Designing a minibinder against an SDR family oxidoreductase

The target is an NAD(P)-dependent oxidoreductase of the short-chain dehydrogenase/reductase (SDR) family, from the Terrabacteria group of bacteria. The sequence used may be just one domain of the protein.

Target sequence: MQERKVCLITGGGKALLKDGKPGAIGYGIAHVFAAEGYNLVITGRNVKKLESAKEELESLYGIEVLPLQGDVAAGNDNEETVRAVIESAISRFGRLDVLINNARPRLRAFH

Starting binder, 66 residues: MKYPFEIDIFNDETDLVRTYAALFDPETGVIEIIESDEIELDDAVEVTGSDLRRIIDGEIEVEDLL

The site combines an exposed target strand (Val98 to Asn101), a neighbouring helix bearing Ile25, Ile29, Val32, Phe33 and Glu36, and the loop from Asn102 to His111. The binder's first strand pairs with the target strand, while its other strands and its helix lie against the target helix.

All structures and effects on binding here are computed, not measured. Each variant is built from, and compared with, the best design so far, called the parent sequence. Substitutions always refer to the binder.

Does the Asp8Ser + Glu35Pro variant bind the target less well than the parent sequence? Result: Yes, it is predicted to bind less well. Ser8 keeps the backbone hydrogen bond to target Leu99 and adds packing there, but Pro35 gives up the glutamate's contact with target Phe110. Proline also lacks a backbone NH, so it may disturb the binder's third strand.

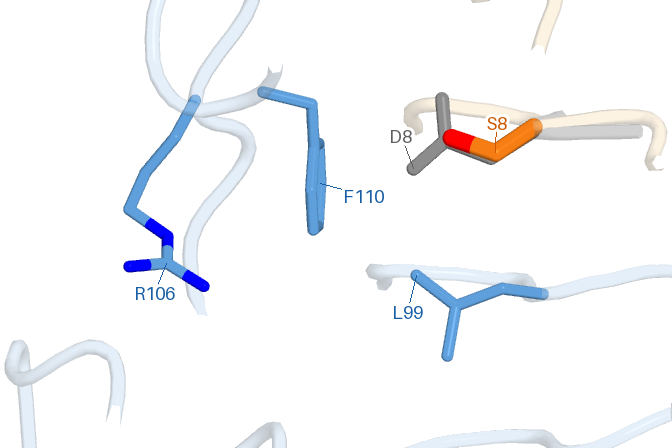
Asp8Ser near target Leu99, Arg106 and Phe110, with the old side chain gray, the new one orange and target residues blue. Only one of the repeated predictions is pictured each time, with dashes for its possible hydrogen bonds; the text follows the consensus of the predictions, so the two can differ.

Tyr3Val + Phe5Leu + Glu6Leu: keep or toss, binding-wise? Result: Toss; predicted binding worsens sharply. The variant cannot be placed reliably on the target. In the parent, Tyr3 covers target Pro22 and Ile25, Phe5 meets target Ile29 and Ile100, and Glu6 hydrogen-bonds to the backbone of target Arg106 and Leu107. Smaller aliphatic side chains probably cannot replace both the rings and the polar link.

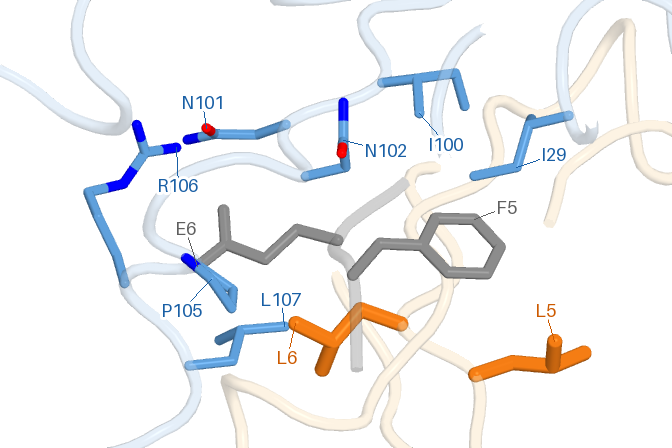
Glu6Leu and Phe5Leu, overlaid on the parent's pose, near target Ile29, Ile100, Asn101, Arg106 and Leu107.

How does Phe5Met + Phe10Tyr + Tyr20Lys compare with the parent sequence in affinity? Result: It is predicted to fall far short. No dependable binding mode emerges. Tyr20 has no lasting target contact, but the parent's Phe10 lies along target Leu96 to Leu99. A hydroxyl there, a flexible methionine in place of Phe5, or a disturbed binder fold could each be responsible.

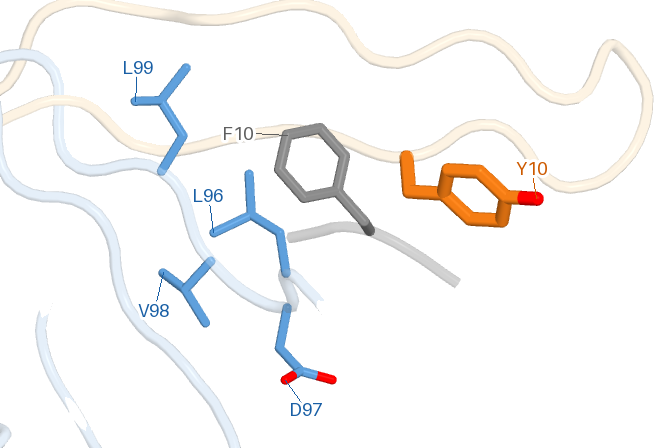
Phe10Tyr, overlaid on the parent's pose, beside target Leu96, Asp97, Val98 and Leu99.

Would Asp8Val + Ser50Ala bind less well than the parent sequence? Result: No, it is expected to bind better, and it becomes the new parent. Val8 retains the backbone bond to target Leu99 and packs against its side chain, which the aspartate does not. A nonpolar, strand-favoring residue plausibly suits that spot. Ala50 preserves the serine's backbone bond to target Glu36 and may steady the binder helix, so either substitution could contribute.

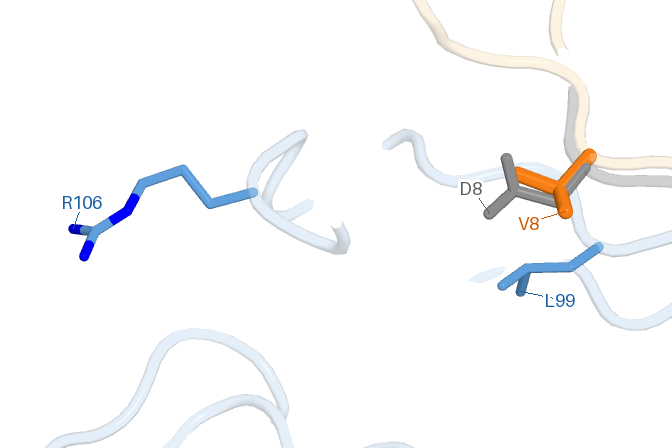
Asp8Val near target Leu99 and Arg106.

Does Val8Ser + Ile31Leu + Arg53Asn bind less well than the parent sequence? Result: Yes, far less well in the prediction. Ser8 loses the packing on target Leu99, and Leu31 leaves target Val32 to graze Phe33. Asn53 hydrogen-bonds to target Tyr38 but, being short and neutral, cannot reproduce the arginine's salt bridge to target Glu36. Binder Ala50 also loses its bond to that glutamate.

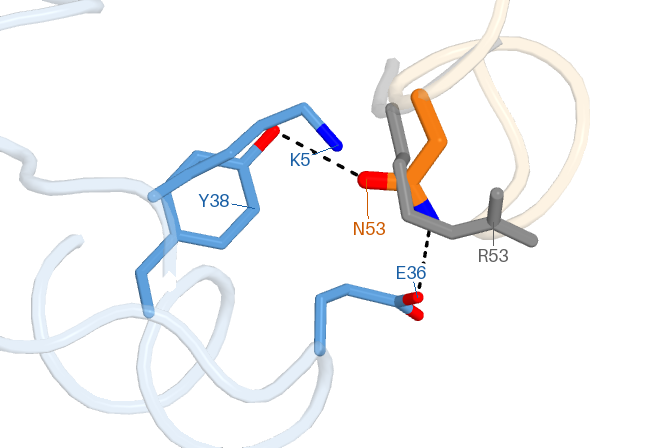
Arg53Asn near target Lys5, Glu36 and Tyr38.

Glu6Ala + Leu52Met + Asp57Glu: keep or toss? Result: Toss; computed binding is much weaker. The complex has no trustworthy arrangement. In the parent, Glu6 pairs through its backbone with target Asn101, Leu52 brushes target Phe33, and Asp57 forms a salt bridge with target Lys5. Alanine is the most drastic change chemically, though its effect cannot be separated from the others.

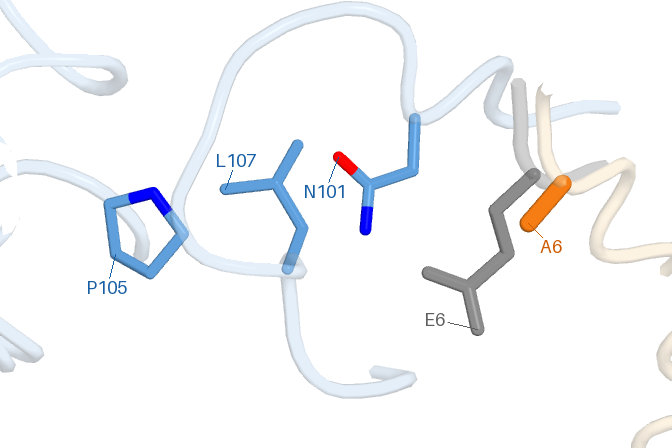
Glu6Ala near target Asn101, Pro105 and Leu107.

How does Val8Ile + Asn11Asp + Glu63Lys measure up against the parent sequence? Result: It outperforms the parent in predicted affinity, and all three substitutions carry forward. Ile8 keeps valine's contacts with target Leu99, and its extra carbon lets it reach target Phe110. That wider hydrophobic contact is the likeliest explanation, although positions 11 and 63, neither in steady contact before or after, could act through charge.

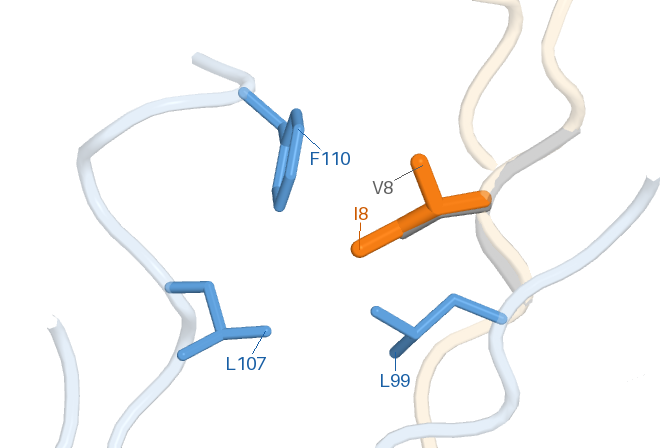
Val8Ile near target Leu99, Leu107 and Phe110.

Would Tyr3Asn + Ala21Leu + Glu35Asn bind less well than the parent sequence? Result: Yes, weaker binding is expected. Asn3 still meets target Ile25, with less nonpolar surface than tyrosine. Position 21 trades a glancing contact with target Arg106 for equally light ones with Leu107 and Phe110. Neutral Asn35 rests on target Phe110 but forfeits the salt bridge that Glu35 makes with target Arg106 in this parent.

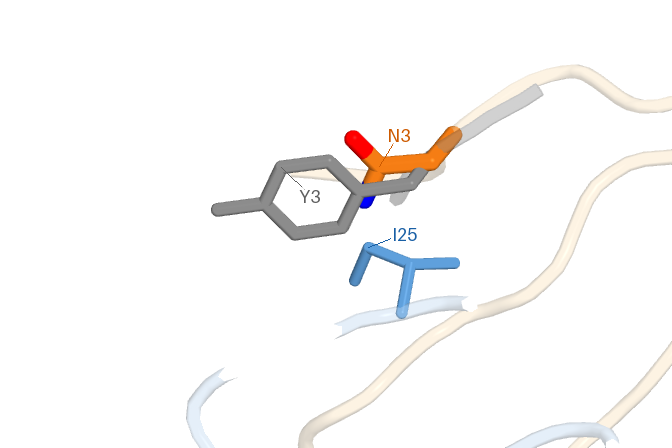
Tyr3Asn beside target Ile25.

Does Ile9Thr + Ile31Leu + Asp57Arg bind less well than the parent sequence? Result: Yes, it is modelled to bind far less well. Thr9, like isoleucine, only skims target Asp97 and Val98. Leu31 again loses target Val32, suggesting that isoleucine's shape fits better. Arg57 replaces the salt bridge to target Lys5 with a contact between two positive side chains, which is probably unfavorable.

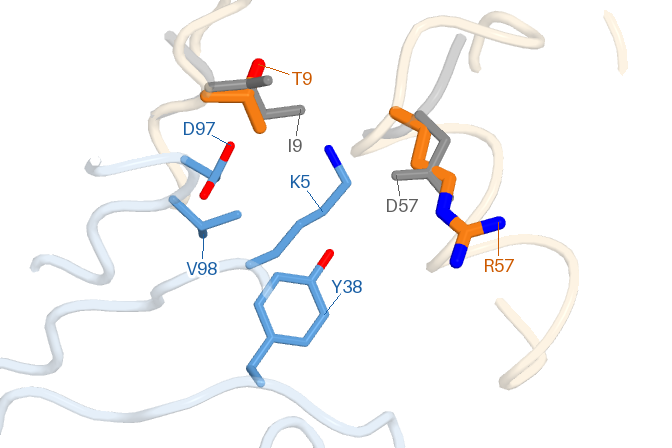
Asp57Arg and Ile9Thr with target Lys5, Tyr38, Asp97 and Val98.

Ile9Leu + Glu35Asp + Ala50Ser: keep or toss? Result: Toss; predicted binding worsens. Leu9 sits more firmly on target Val98, and Ser50 keeps the backbone bond to target Glu36. Asp35 retains its charge yet loses the salt bridge to target Arg106, presumably because it is one carbon shorter.

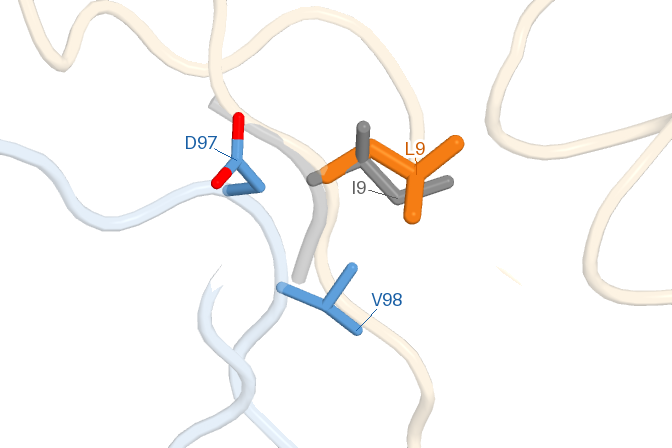
Ile9Leu beside target Asp97 and Val98.

How does Pro4Lys + Glu6Asp + Ala50Lys compare with the parent sequence? Result: Its predicted affinity falls short. Asp6 keeps the backbone pairing with target Asn101 but loses glutamate's side-chain hydrogen bonds to target Asn101, His111 and the Leu107 backbone. Reach seems to matter here, beyond charge alone. Lys4 also drops proline's faint contacts with target Asn102 and Arg104, while Lys50 maintains the backbone bond to target Glu36.

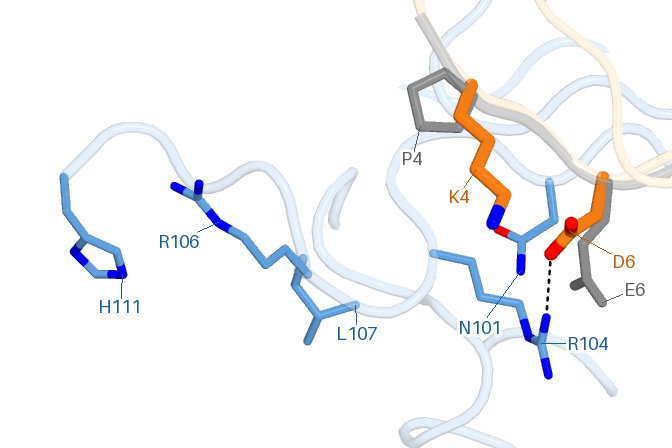
Glu6Asp and Pro4Lys near target Asn101, Arg104, Arg106, Leu107 and His111.

Would Phe5Val + Ile9Met + Phe24Leu bind less well than the parent sequence? Result: Yes, it is expected to bind much less well. No convincing placement is found. Ile9 is peripheral in the parent, but Phe5 and Phe24 converge on target Ile29, with Phe24 also covering target Ile25 and Gly28. Glycine leaves room for a flat ring, and shrinking both aromatics probably leaves this patch underfilled.

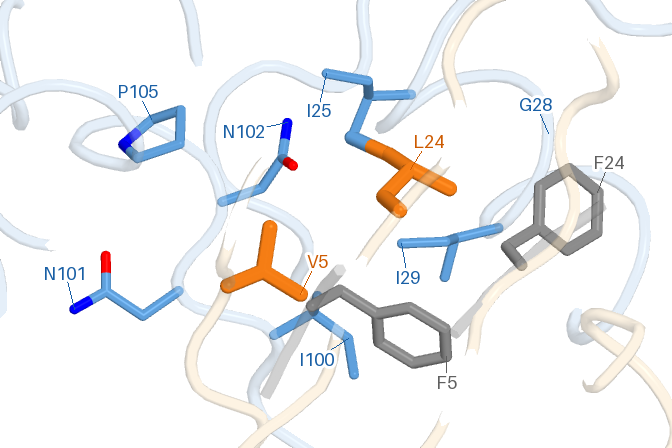
Phe5Val and Phe24Leu near target Ile25, Gly28, Ile29 and Ile100.

Does Val17Ile + Leu52Ala bind less well than the parent sequence? Result: Yes, by a large predicted margin. Here too the binder's position is uncertain. In the parent, Val17 touches target Phe110 and Leu52 rests on target Phe33. Removing most of the leucine seems more damaging than adding one carbon to the valine, but the two are not tested apart.

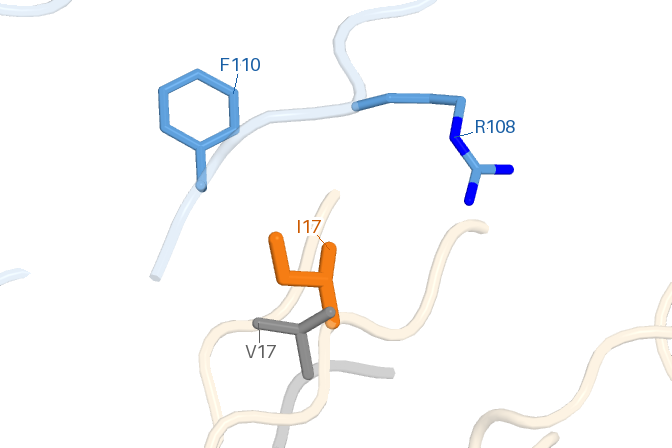
Val17Ile near target Arg108 and Phe110.

Phe10Asn + Thr19Tyr + Ala50Lys: keep or toss? Result: Toss; modelled binding drops steeply. Phe10 spans target Leu96 to Leu99, reaches Phe110 and makes a backbone bond to Asp97. Small, polar Asn10 merely brushes target Asp97, so this end of the strand pairing appears to loosen. Tyr19 also loses threonine's contact with target His111, while Lys50 still bonds to target Glu36.

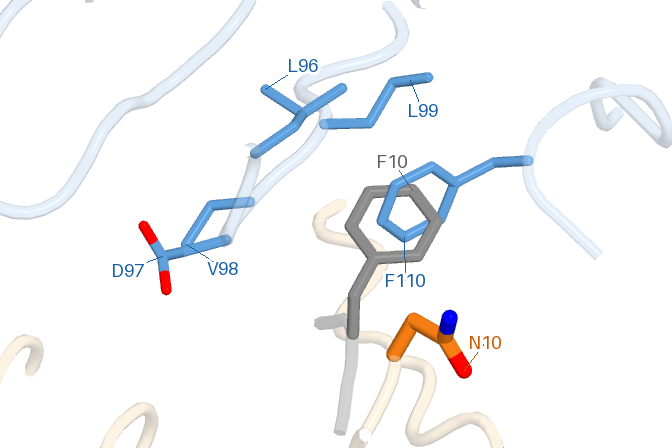
Phe10Asn beside target Leu96 to Leu99 and Phe110.

Where does Val17Pro + Pro26Ile + Glu35Trp stand against the parent sequence? Result: It falls short in predicted affinity. Ile26 extends proline's contact with target Ile25 across target Pro22, Gly23 and Ala24. However, Pro17 loses target Phe110 and may distort the binder's second strand, and Trp35 gives up the salt bridge to target Arg106. Any benefit from the added packing seems outweighed.

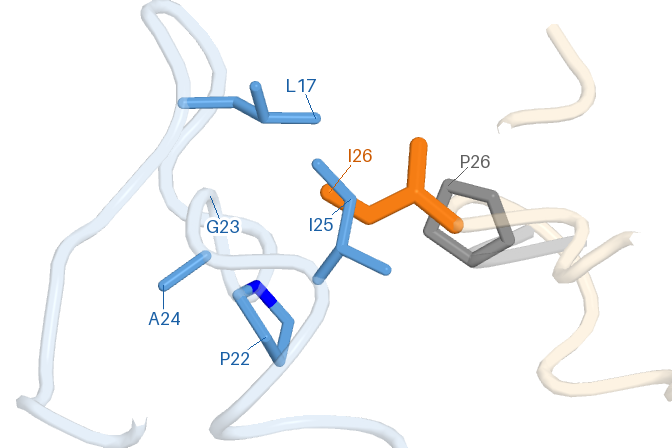
Pro26Ile near target Leu17 and Pro22 to Ile25.

Would Ile7Met + Ala21Thr bind less well than the parent sequence? Result: Yes, the prediction is for weaker binding. The longer Met7 adds target Val98 to isoleucine's contact with target Ile100. Thr21 loses a marginal contact with target Arg106, and binder Ala50 loses its backbone bond to target Glu36. The local contacts do not clearly explain the decline.

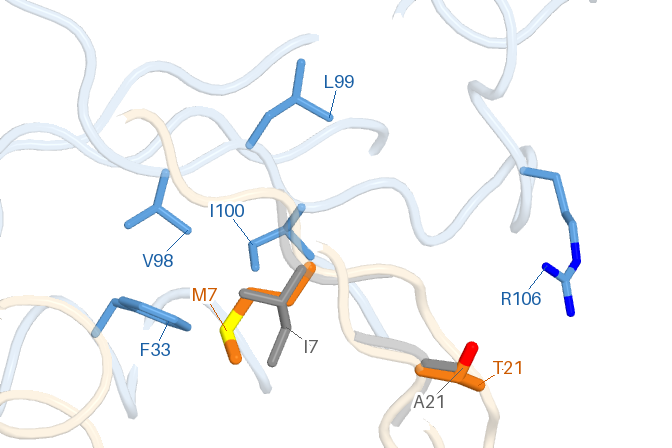
Ile7Met and Ala21Thr with target Phe33, Val98, Leu99, Ile100 and Arg106.

Does Ile7Met + Gly29Ser + Ala50Glu bind less well than the parent sequence? Result: Yes, computed binding is far weaker. Met7 again spans target Val98 and Ile100, and Ser29, like glycine, just grazes target Val32. But the binder shifts: Glu50 loses the backbone bond to target Glu36, and binder Arg53 loses both its salt bridge there and its packing on target Tyr38. Repulsion between the two glutamates is a plausible cause.

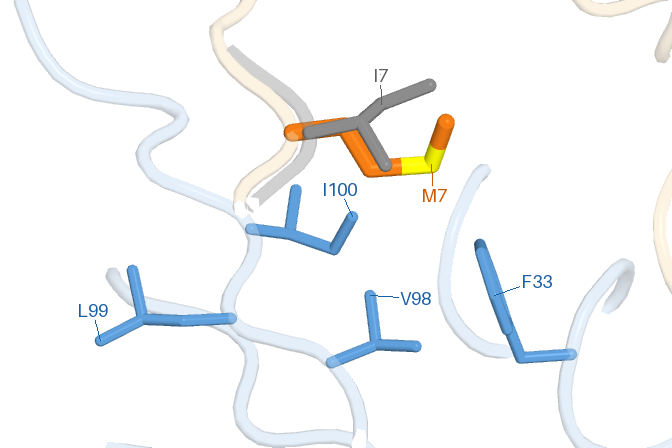
Ile7Met near target Phe33, Val98, Leu99 and Ile100.

Ile7Met + Ala21Thr + Asp51Gln: keep or toss? Result: Keep; predicted binding improves, and all three carry forward. Met7 packs on target Val98 and Ile100, and Thr21 stays lightly against target Arg106. Since Ile7Met + Ala21Thr alone does worse, Asp51Gln makes the difference in this background. Neither Asp51 nor Gln51 steadily touches the target, so the effect is presumably indirect, perhaps through less negative charge near target Glu36, where the Ala50 bond now survives.

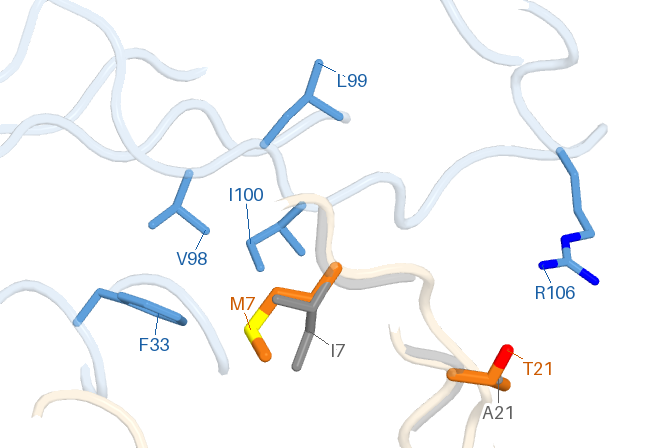
Ile7Met and Ala21Thr shown against target Phe33, Val98, Leu99, Ile100 and Arg106.

That variant is the best overall, with a confidently modelled interface and far better predicted binding than the start. It carries Ile7Met + Asp8Ile + Asn11Asp + Ala21Thr + Ser50Ala + Asp51Gln + Glu63Lys.

Final binder: MKYPFEMIIFDDETDLVRTYTALFDPETGVIEIIESDEIELDDAVEVTGAQLRRIIDGEIEVKDLL

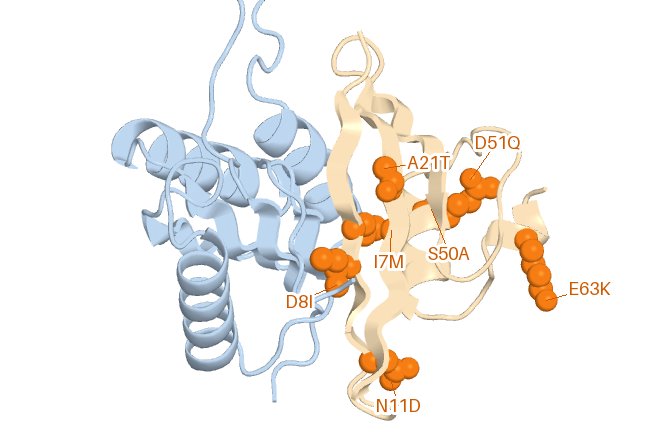
The final complex, with the target pale blue, the binder pale orange and side chains that differ from the start as orange spheres.

What does this target want? With the caution that substitutions were tested in groups, the predictions favor a binder strand that pairs through positions 6, 8 and 10 with target Asn101, Leu99 and Asp97. They favor a long glutamate at 6 to reach the target loop, a branched hydrophobe at 8 (isoleucine in the best design) and phenylalanine at 10. Against the target helix, they favor aromatics at binder positions 3, 5 and 24, isoleucine at 31 and leucine at 52. At the edge, binder Arg53 and Asp57 complement target Glu36 and Lys5, alongside alanine at 50 and neutral glutamine at 51.

The same predictions argue against shrinking the binder's aromatics or Leu52, shortening Glu6, replacing Glu35 and putting proline into its strands. They also disfavor like charges face to face, whether an acid beside target Glu36 or a base beside target Lys5.